# Nanobody design against a Thermomonosporaceae anti-sigma factor antagonist

The target was an anti-sigma factor antagonist from the bacterial family Thermomonosporaceae.

Target sequence: MDFAIAHHLEGEIAVVEVSGWIEISSAPQLRDTLIGLIDEGHLHLVLDLSPAVFLDSTGLGVLVGLLHRLRSRDGSLAIAGAKGRVYQTFQVSQLTQILTLTDTVEDAIVAVNTGVASTSSPLGERD

Starting nanobody (VHH): QVQLVESGGGLVQPGRSLRLSCAASGYTVSTYINAWYRQAPGKQRELVASIIPDGLTVYADSVKGRFTISRDNGKNTVYLQMNSLKPEDTAVYYCNVIEFDYWGQGTQVTVSS

This is the structural model for those sequences.
Amino acid sequence: MDFAIAHHLEGEIAVVEVSGWIEISSAPQLRDTLIGLIDEGHLHLVLDLSPAVFLDSTGLGVLVGLLHRLRSRDGSLAIAGAKGRVYQTFQVSQLTQILTLTDTVEDAIVAVNTGVASTSSPLGERD
Amino acid sequence: QVQLVESGGGLVQPGRSLRLSCAASGYTVSTYINAWYRQAPGKQRELVASIIPDGLTVYADSVKGRFTISRDNGKNTVYLQMNSLKPEDTAVYYCNVIEFDYWGQGTQVTVSS
Repeated sequence: MDFAIAHHLEGEIAVVEVSGWIEISSAPQLRDTLIGLIDEGHLHLVLDLSPAVFLDSTGLGVLVGLLHRLRSRDGSLAIAGAKGRVYQTFQVSQLTQILTLTDTVEDAIVAVNTGVASTSSPLGERD
Repeated sequence: QVQLVESGGGLVQPGRSLRLSCAASGYTVSTYINAWYRQAPGKQRELVASIIPDGLTVYADSVKGRFTISRDNGKNTVYLQMNSLKPEDTAVYYCNVIEFDYWGQGTQVTVSS
């Protein structure tokens, strides 16, 4: 049930672990934390959603907003570890066309380092 | 409640332009993420463009440089300016509010010689 968010650094990349339910009650805290990281100068983010249990359209709005903000500053974003219903939320919204999703944090770090994470990746890219 | 009405579609020749409008009611377009999607016959719906409250925009690669999403807060309306149209842009275009998962009825755009 409990929403939690923490981050650590891998070089210049902020790896943000998000657990629990990402929805209307938790979305403001998620957004404020992520914007805070950008304001501190972190422009390359990996969101680890492996401990996330639920994601709805309100949560998707936070992630799309994050993508826009990072792109405007030549930053990058990759989303790692989304599984089950969380992954399906990205698929049914068709947001996998503009968000880079990877199976693991390690793959997401690679994607962010190449600088292609914040743009539409070819749909055929496989991890 | 929330209503989204698309307009401005039509039949045009390749290389021409169209401007789509999405008249919104039941919410304020400047406070949520508005998006345009399109669906061609026999294909899955795809995201074309989105704009967040701050005015920042993202585009699908296939339309980048040719299409521009914008909004008029006074008319509570979102636009998609489509330049240099190609036959591949032929589709029904839908506007959407990402946070609410609400969709309009769509407007047909056909690009053919």

The target's site was mostly helical. One stretch ran from S57 to S72, with nonpolar residues such as L60, V64 and L67 followed by H68, R69 and R71. A second ran from V92 to I98. All structures and outcomes described here came from computation, and none was measured in an experiment.

Numbering is sequential along each chain rather than by an antibody scheme. At the start, the binder's CDR2 gathered around target H68, while I33 in CDR1 and I98 and E99 in CDR3 met target S57, G61 and V64. Binder framework residues Y37 and L47 reached the second stretch. This design served as the current lead when the trials began.

## Trial 1: I51R, D54G, I98G

With I51R, D54G and I98G, predicted binding was much weaker. In the current lead, CDR2 residue I51 grazed target H68, its neighbour D54 formed a salt bridge with target R69, and binder I98 lay against target V64. Glycine can supply neither the charge nor the packing, which may explain the loss, but the variant could not be placed reliably and no change was isolated.

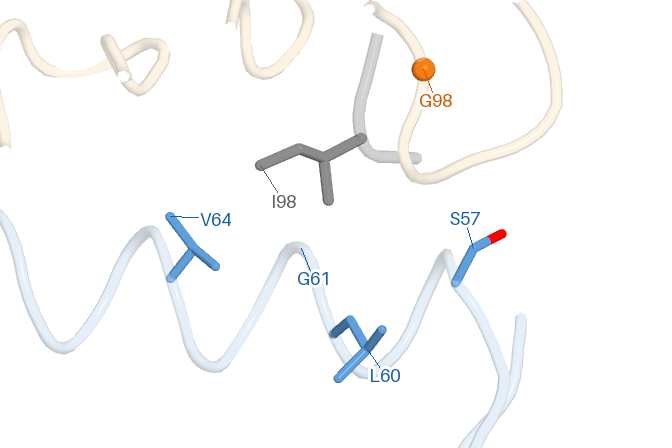
Binder I98G near target L60, G61 and V64, laid onto the earlier design's pose, with the old side chain gray, the new one orange and the target's residues blue. These views use one predicted model apiece and draw its polar contacts as dashes; a bond that most other predictions lack is treated as absent in the text.

## Trial 2: I52P, T57S

The predicted effect of the CDR2 pair I52P and T57S was negative. Binder I52 had covered target G65 and H68, whereas binder T57 only skimmed that histidine. The new contacts were uncertain. Proline may have shortened the reach of position 52 or distorted the loop by restricting its backbone.

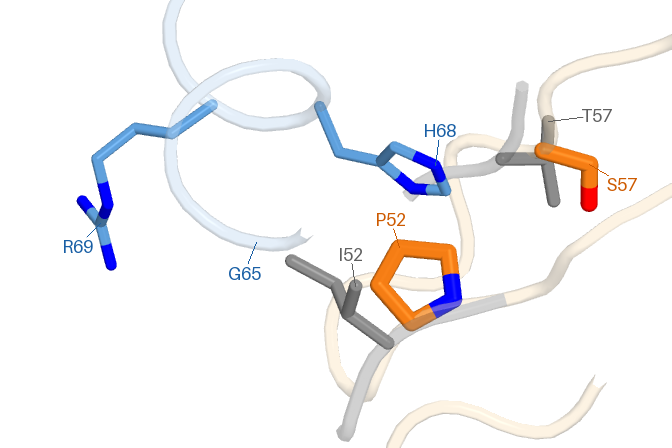
Binder I52P and T57S beside target G65, H68 and R69.

## Trial 3: I33T, D54S, L56Y

Together, I33T, D54S and L56Y were predicted to be very damaging. Binder I33 had rested on target G61 and V64, and binder L56 on target H68, R69 and S72, with a backbone hydrogen bond to H68. No dependable pose emerged. A tyrosine ring may have crowded that patch, though the other two changes could also have contributed.

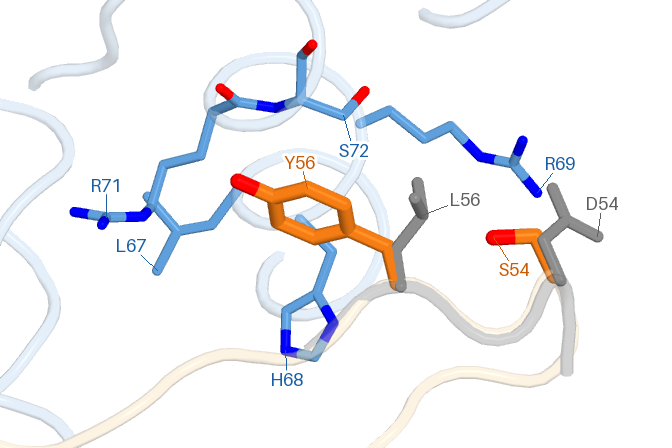
Binder L56Y and D54S near target H68, R69 and S72, overlaid on the earlier pose.

## Trial 4: I33T, D101L

The modelled interaction got stronger with I33T and D101L, and this variant became the current lead. In CDR3, D101 had hardly reached target S57, whereas leucine sat against target S57, L60 and S93. Binder T33 kept only a light touch on target G61 and V64.

Elsewhere, binder R45 gained a backbone hydrogen bond to target Q97, binder I98 shifted from target V64 to L60, and binder V58 lost contact with target I98. Replacing a charge with nonpolar surface near target L60 plausibly helped, but neither change was tested alone.

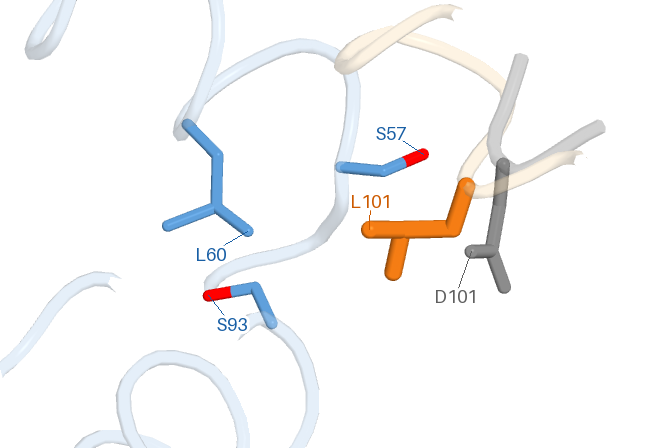
Binder D101L with target S57, L60 and S93.

## Trial 5: S50N, I52E

S50N and I52E, both in CDR2, were predicted to be very harmful. Binder S50 had hydrogen-bonded to target H68, and binder I52 had lain over target G65 and H68. The variant had no trustworthy placement. Asparagine may have been too long for the same bond, and a glutamate would be costly to bury against the helix.

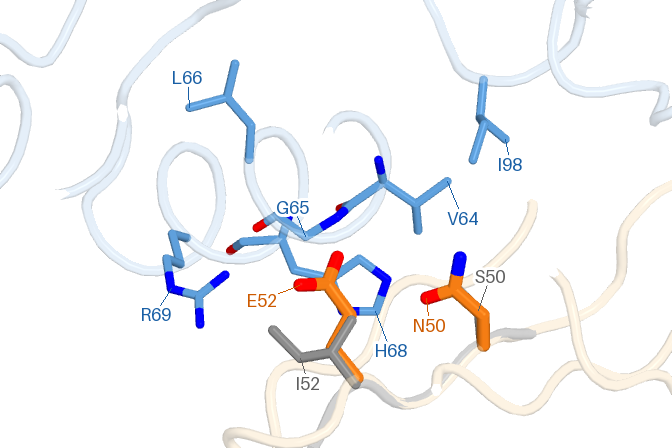
Binder I52E and S50N around target G65, H68 and R69, set onto the earlier pose.

## Trial 6: S50Q, I98V

Combining S50Q with I98V made predicted binding far weaker. The changes lengthened a hydrogen-bonding partner of target H68 and trimmed the CDR3 side chain resting on target L60. Either could have spoiled a close fit, and the binding geometry was too uncertain to say which.

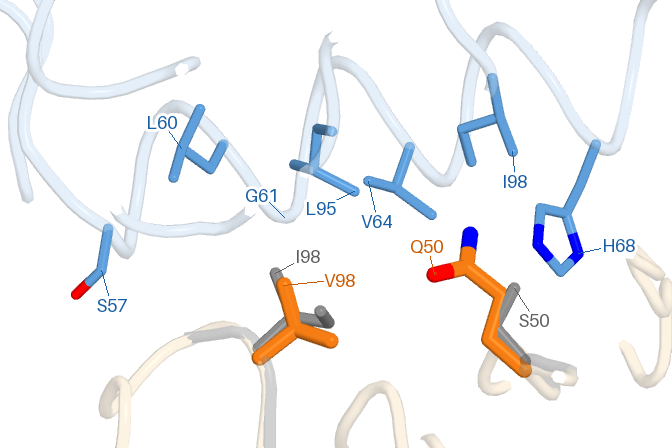
Binder I98V and S50Q with target L60, V64 and H68, superimposed on the earlier pose.

## Trial 7: I51Y

On its own, I51Y had a strongly negative predicted effect. Binder I51 made only glancing contact with target H68, and the variant could not be positioned with confidence, so contacts did not explain the result. This residue usually faces a nanobody's core, where a bulky ring might have displaced the neighbouring CDR2 residues.

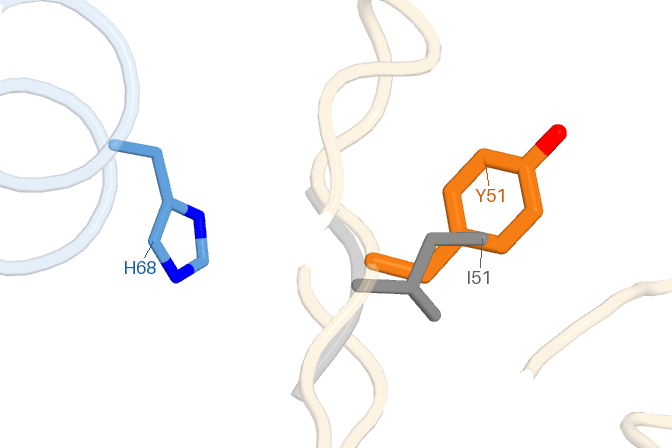
Binder I51Y and target H68.

## Trial 8: I52F, I98K

The modelled interaction got much weaker under I52F and I98K. The two binder isoleucines had provided packing, the first on target G65 and H68 and the second on target L60. With no reliable pose, likely explanations were an oversized ring at one site and a poorly solvated charge at the other.

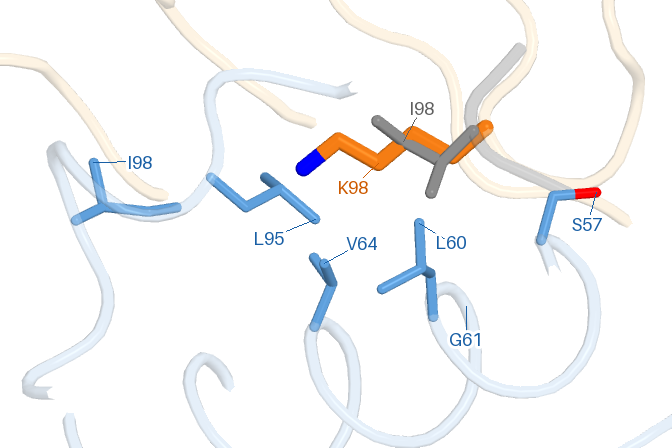
Binder I98K near target L60, V64 and L95, laid onto the earlier pose.

## Trial 9: V58L

The single CDR2 change V58L was predicted to be advantageous and was carried forward. Valine had contacted target H68 and R71, while leucine contacted target L67 and H68. Its extra carbon apparently let it reach a nonpolar partner, and the gain came despite binder L47 losing its backbone hydrogen bond to target Q97.

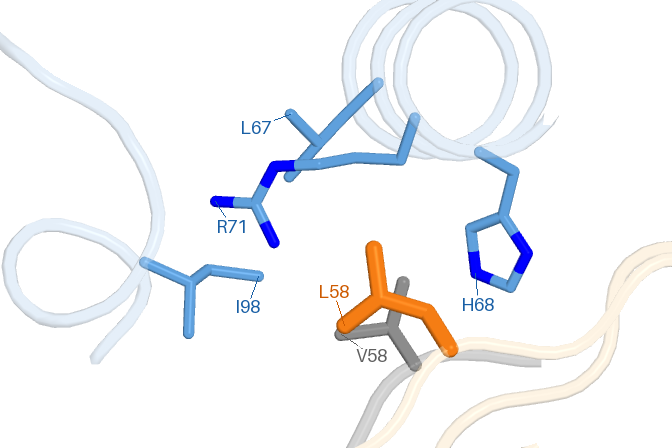
Binder V58L among target L67, H68, R71 and I98.

## Trial 10: D54E, L58M, L101S

D54E, L58M and L101S were predicted to be tolerated, with little overall difference, so the current lead stayed. Binder E54 preserved the salt bridge to target R69, and M58 kept target L67 and H68 while adding R71. Binder L47 regained its bond to target Q97. However, binder S101 merely brushed target S57, where leucine had leaned on S57 and S93. Gains and losses may have cancelled.

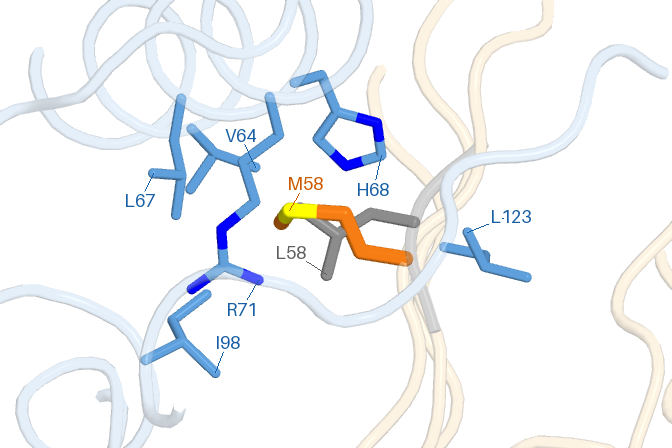
Binder L58M beside target L67, H68 and R71.

## Trial 11: S30G, T31D, D54N

The predicted effect of S30G, T31D and D54N was positive, and all three entered the current lead. Binder positions 30 and 31, in CDR1, had no consistent contact with the target before or after. Binder N54 gave up the salt bridge and scarcely met target R69.

Meanwhile, binder L47 recovered its backbone hydrogen bond to target Q97, and binder L58 added contact with target R71. A small adjustment in how the nanobody sat could account for this, although no single change could be credited. The salt bridge was evidently dispensable in this combination.

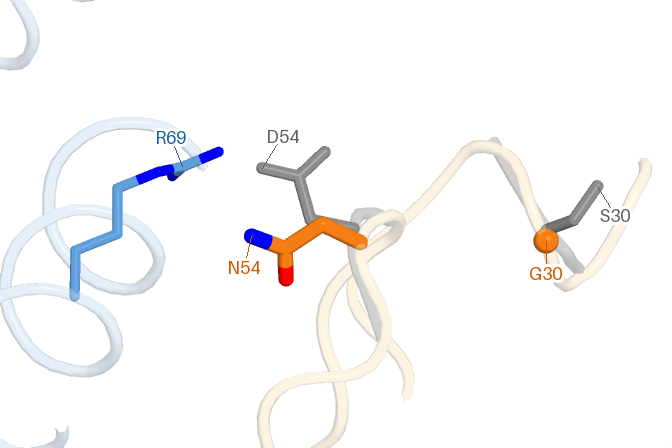
Binder D54N and S30G, with target R69.

## Trial 12: I98E

I98E alone was predicted to be highly damaging. Binder I98 had rested against target L60, and the glutamate variant found no convincing placement. A carboxylate there would probably have had to shed water without gaining a charged partner, while also sacrificing the isoleucine's fit.

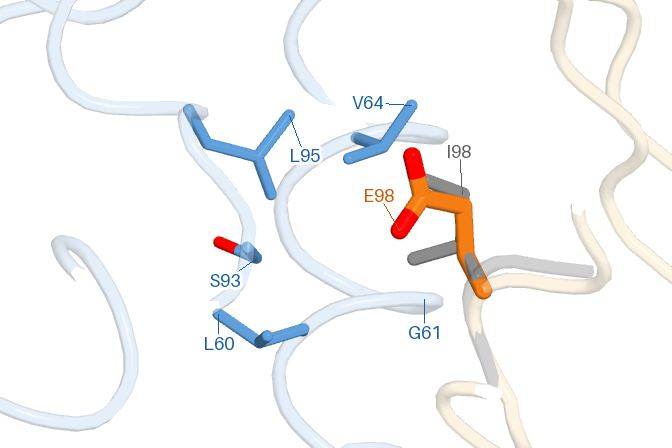
Binder I98E near target L60, V64 and L95, overlaid on the earlier pose.

## Trial 13: I51Y, L56V, I98L

Predicted binding was far weaker after I51Y, L56V and I98L. The new contacts could not be established. Valine shortened the binder side chain spanning target H68, R69 and S72, and leucine altered the branching next to target L60. Since I51Y had already been very harmful alone in the predictions, this trial said little about those subtler changes.

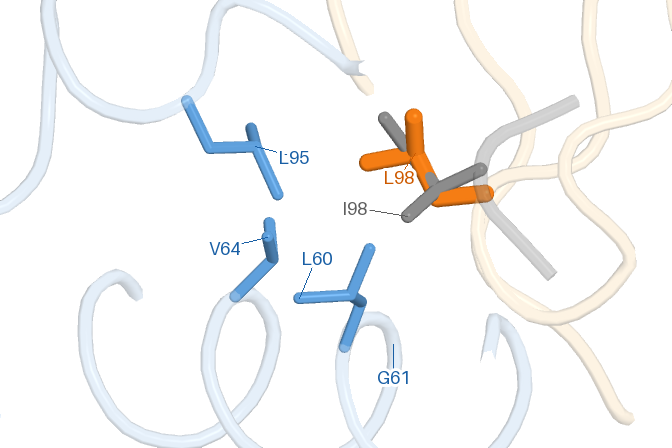
Binder I98L with target L60, G61, V64 and L95.

## Trial 14: L58F, F100L

Pairing L58F with F100L had a large negative predicted effect. Binder L58 had fitted against target L67, H68 and R71, while F100 in CDR3 only grazed target S57. The variant's pose was unresolved. A rigid ring might not have fitted where leucine and methionine did, or binder F100 might have been supporting its own loop.

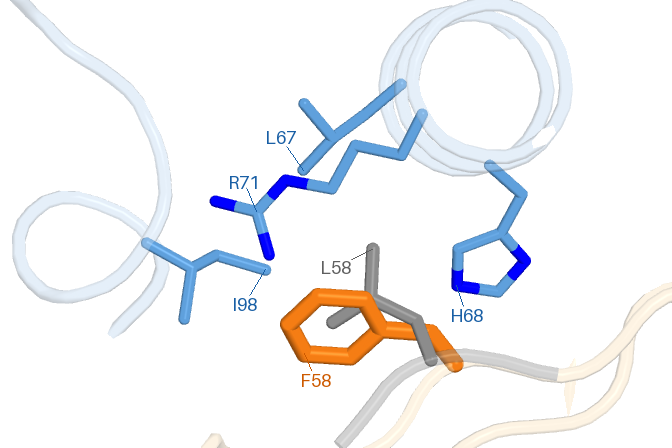
Binder L58F among target L67, H68, R71 and I98.

## Trial 15: I52F

Tested by itself, I52F made the modelled interaction much weaker. Binder I52 had sat over target G65 and H68, where the glycine's lack of a side chain allowed a close approach to the helix. No reliable complex was obtained, but phenylalanine was probably too large for that space. Nonpolar character alone was not enough.

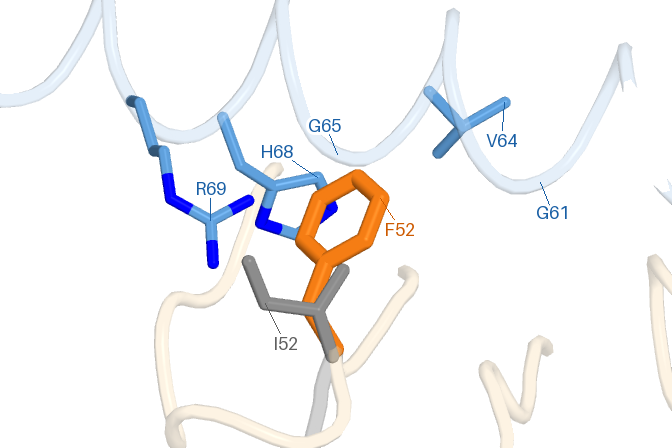
Binder I52F near target G65, H68 and R69, set onto the earlier pose.

## Trial 16: T57Q, L58Q

Two glutamines in CDR2, T57Q and L58Q, were predicted to be severely harmful. Binder position 57 still only skimmed target H68. Binder Q58 stayed against target H68 and R71, adding a backbone hydrogen bond to the first and a hydrogen bond to the second. It no longer packed against target L67, however, and binder L56 lost its backbone bond to target H68. The new polar contacts apparently did not repay those losses.

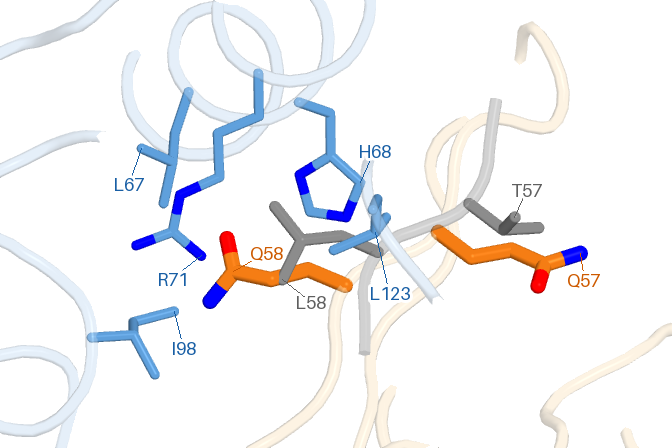
Binder L58Q and T57Q beside target L67, H68 and R71.

## Trial 17: I98L, F100Y, L101D

The CDR3 changes I98L, F100Y and L101D left predicted binding much weaker. Binder I98 and L101 had shared target L60, with L101 also reaching target S57 and S93, while binder F100 was peripheral. Restoring aspartate may have undone that nonpolar patch, but the pose was uncertain and the three effects could not be separated.

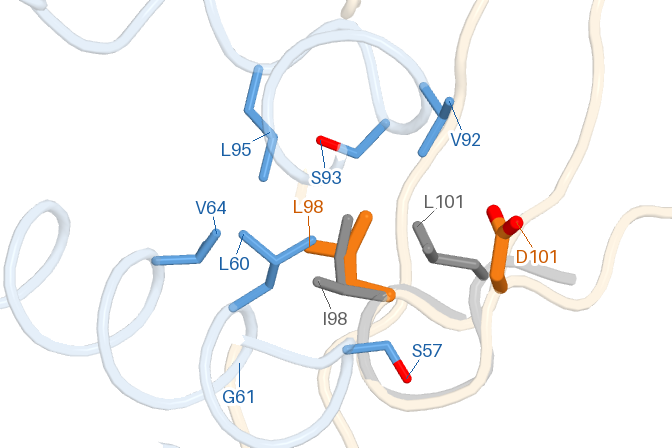
Binder I98L and L101D near target S57, L60 and S93, superimposed on the earlier pose.

## Trial 18: S50R, I51N, T57Q

For S50R, I51N and T57Q, the predicted effect was strongly negative. All three binder positions had lain near target H68, though only S50 hydrogen-bonded to it. No clear binding arrangement remained. Arginine may have overfilled the serine's space, and a polar residue at 51 may have unsettled CDR2.

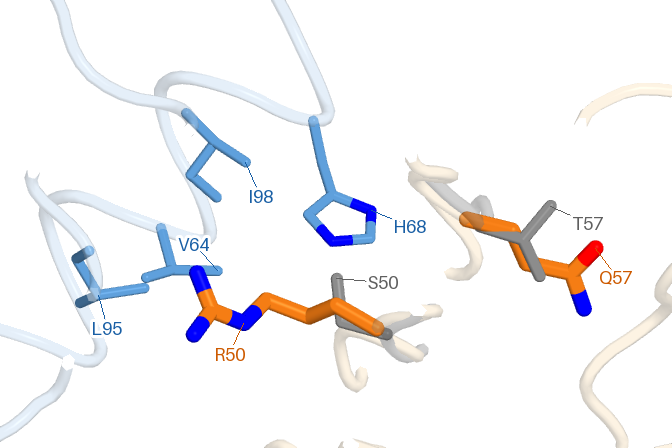
Binder S50R and T57Q with target V64, H68 and I98, laid onto the earlier pose.

## Trial 19: I52N, L58V, I98L

I52N, L58V and I98L were predicted to be very damaging as a set. The original binder residues had covered target G65 and H68, the L67 to R71 patch, and L60, respectively. Their replacements could not be located with confidence. Valine reversed the favourable change of trial 9, and asparagine probably offered poorer packing, while the part played by I98L remained unknown.

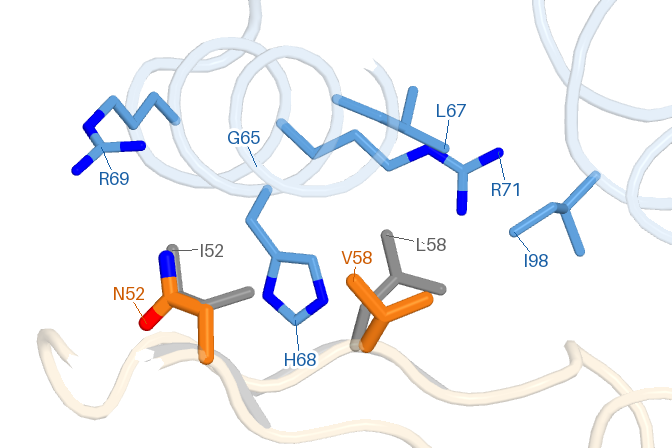
Binder L58V and I52N near target G65, L67 and H68, overlaid on the earlier pose.

## The resulting design

The best design was the one from trial 11, carrying S30G, T31D, I33T, D54N, V58L and D101L. Its predicted binding was far stronger than that of the starting nanobody, and confidence in its modelled interface was moderate.

Final sequence: QVQLVESGGGLVQPGRSLRLSCAASGYTVGDYTNAWYRQAPGKQRELVASIIPNGLTLYADSVKGRFTISRDNGKNTVYLQMNSLKPEDTAVYYCNVIEFLYWGQGTQVTVSS

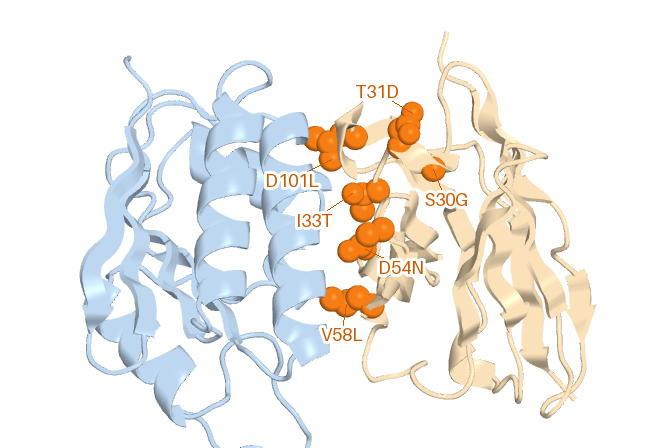
The whole final complex, with the target pale blue, the binder pale orange and the side chains that differ from the start as orange spheres.

## What this target wants from a binder

The predictions favoured a closely fitted CDR2 around target H68: a small hydrogen-bonding serine at binder position 50, isoleucine at 52 over target G65, and leucines at 56 and 58. Leucine at 58, which reached target L67, was the only improvement traced to a single change, and methionine was tolerated there in combination. Binder position 54 did not need a negative charge, despite facing target R69.

In CDR3, they favoured aliphatic side chains around target L60, with isoleucine at binder position 98 and leucine at 101. The case for 101 was softer, since serine was tolerated alongside other changes. Binder E99 made a backbone hydrogen bond to target S57, and framework residues Y37, R45 and L47 held target S93, Q94, Q97 and I98, but these four binder positions were never varied.

The clearest things to avoid were tyrosine at binder position 51, phenylalanine at 52 and glutamate at 98, each predicted to be very harmful alone. Every variant that enlarged binder S50, replaced binder I98 or put phenylalanine or glutamine at 58 also fared much worse, although most carried several changes. Overall, the predictions favoured well-sized aliphatic packing against the target's helix over extra bulk, charge or hydrogen bonds.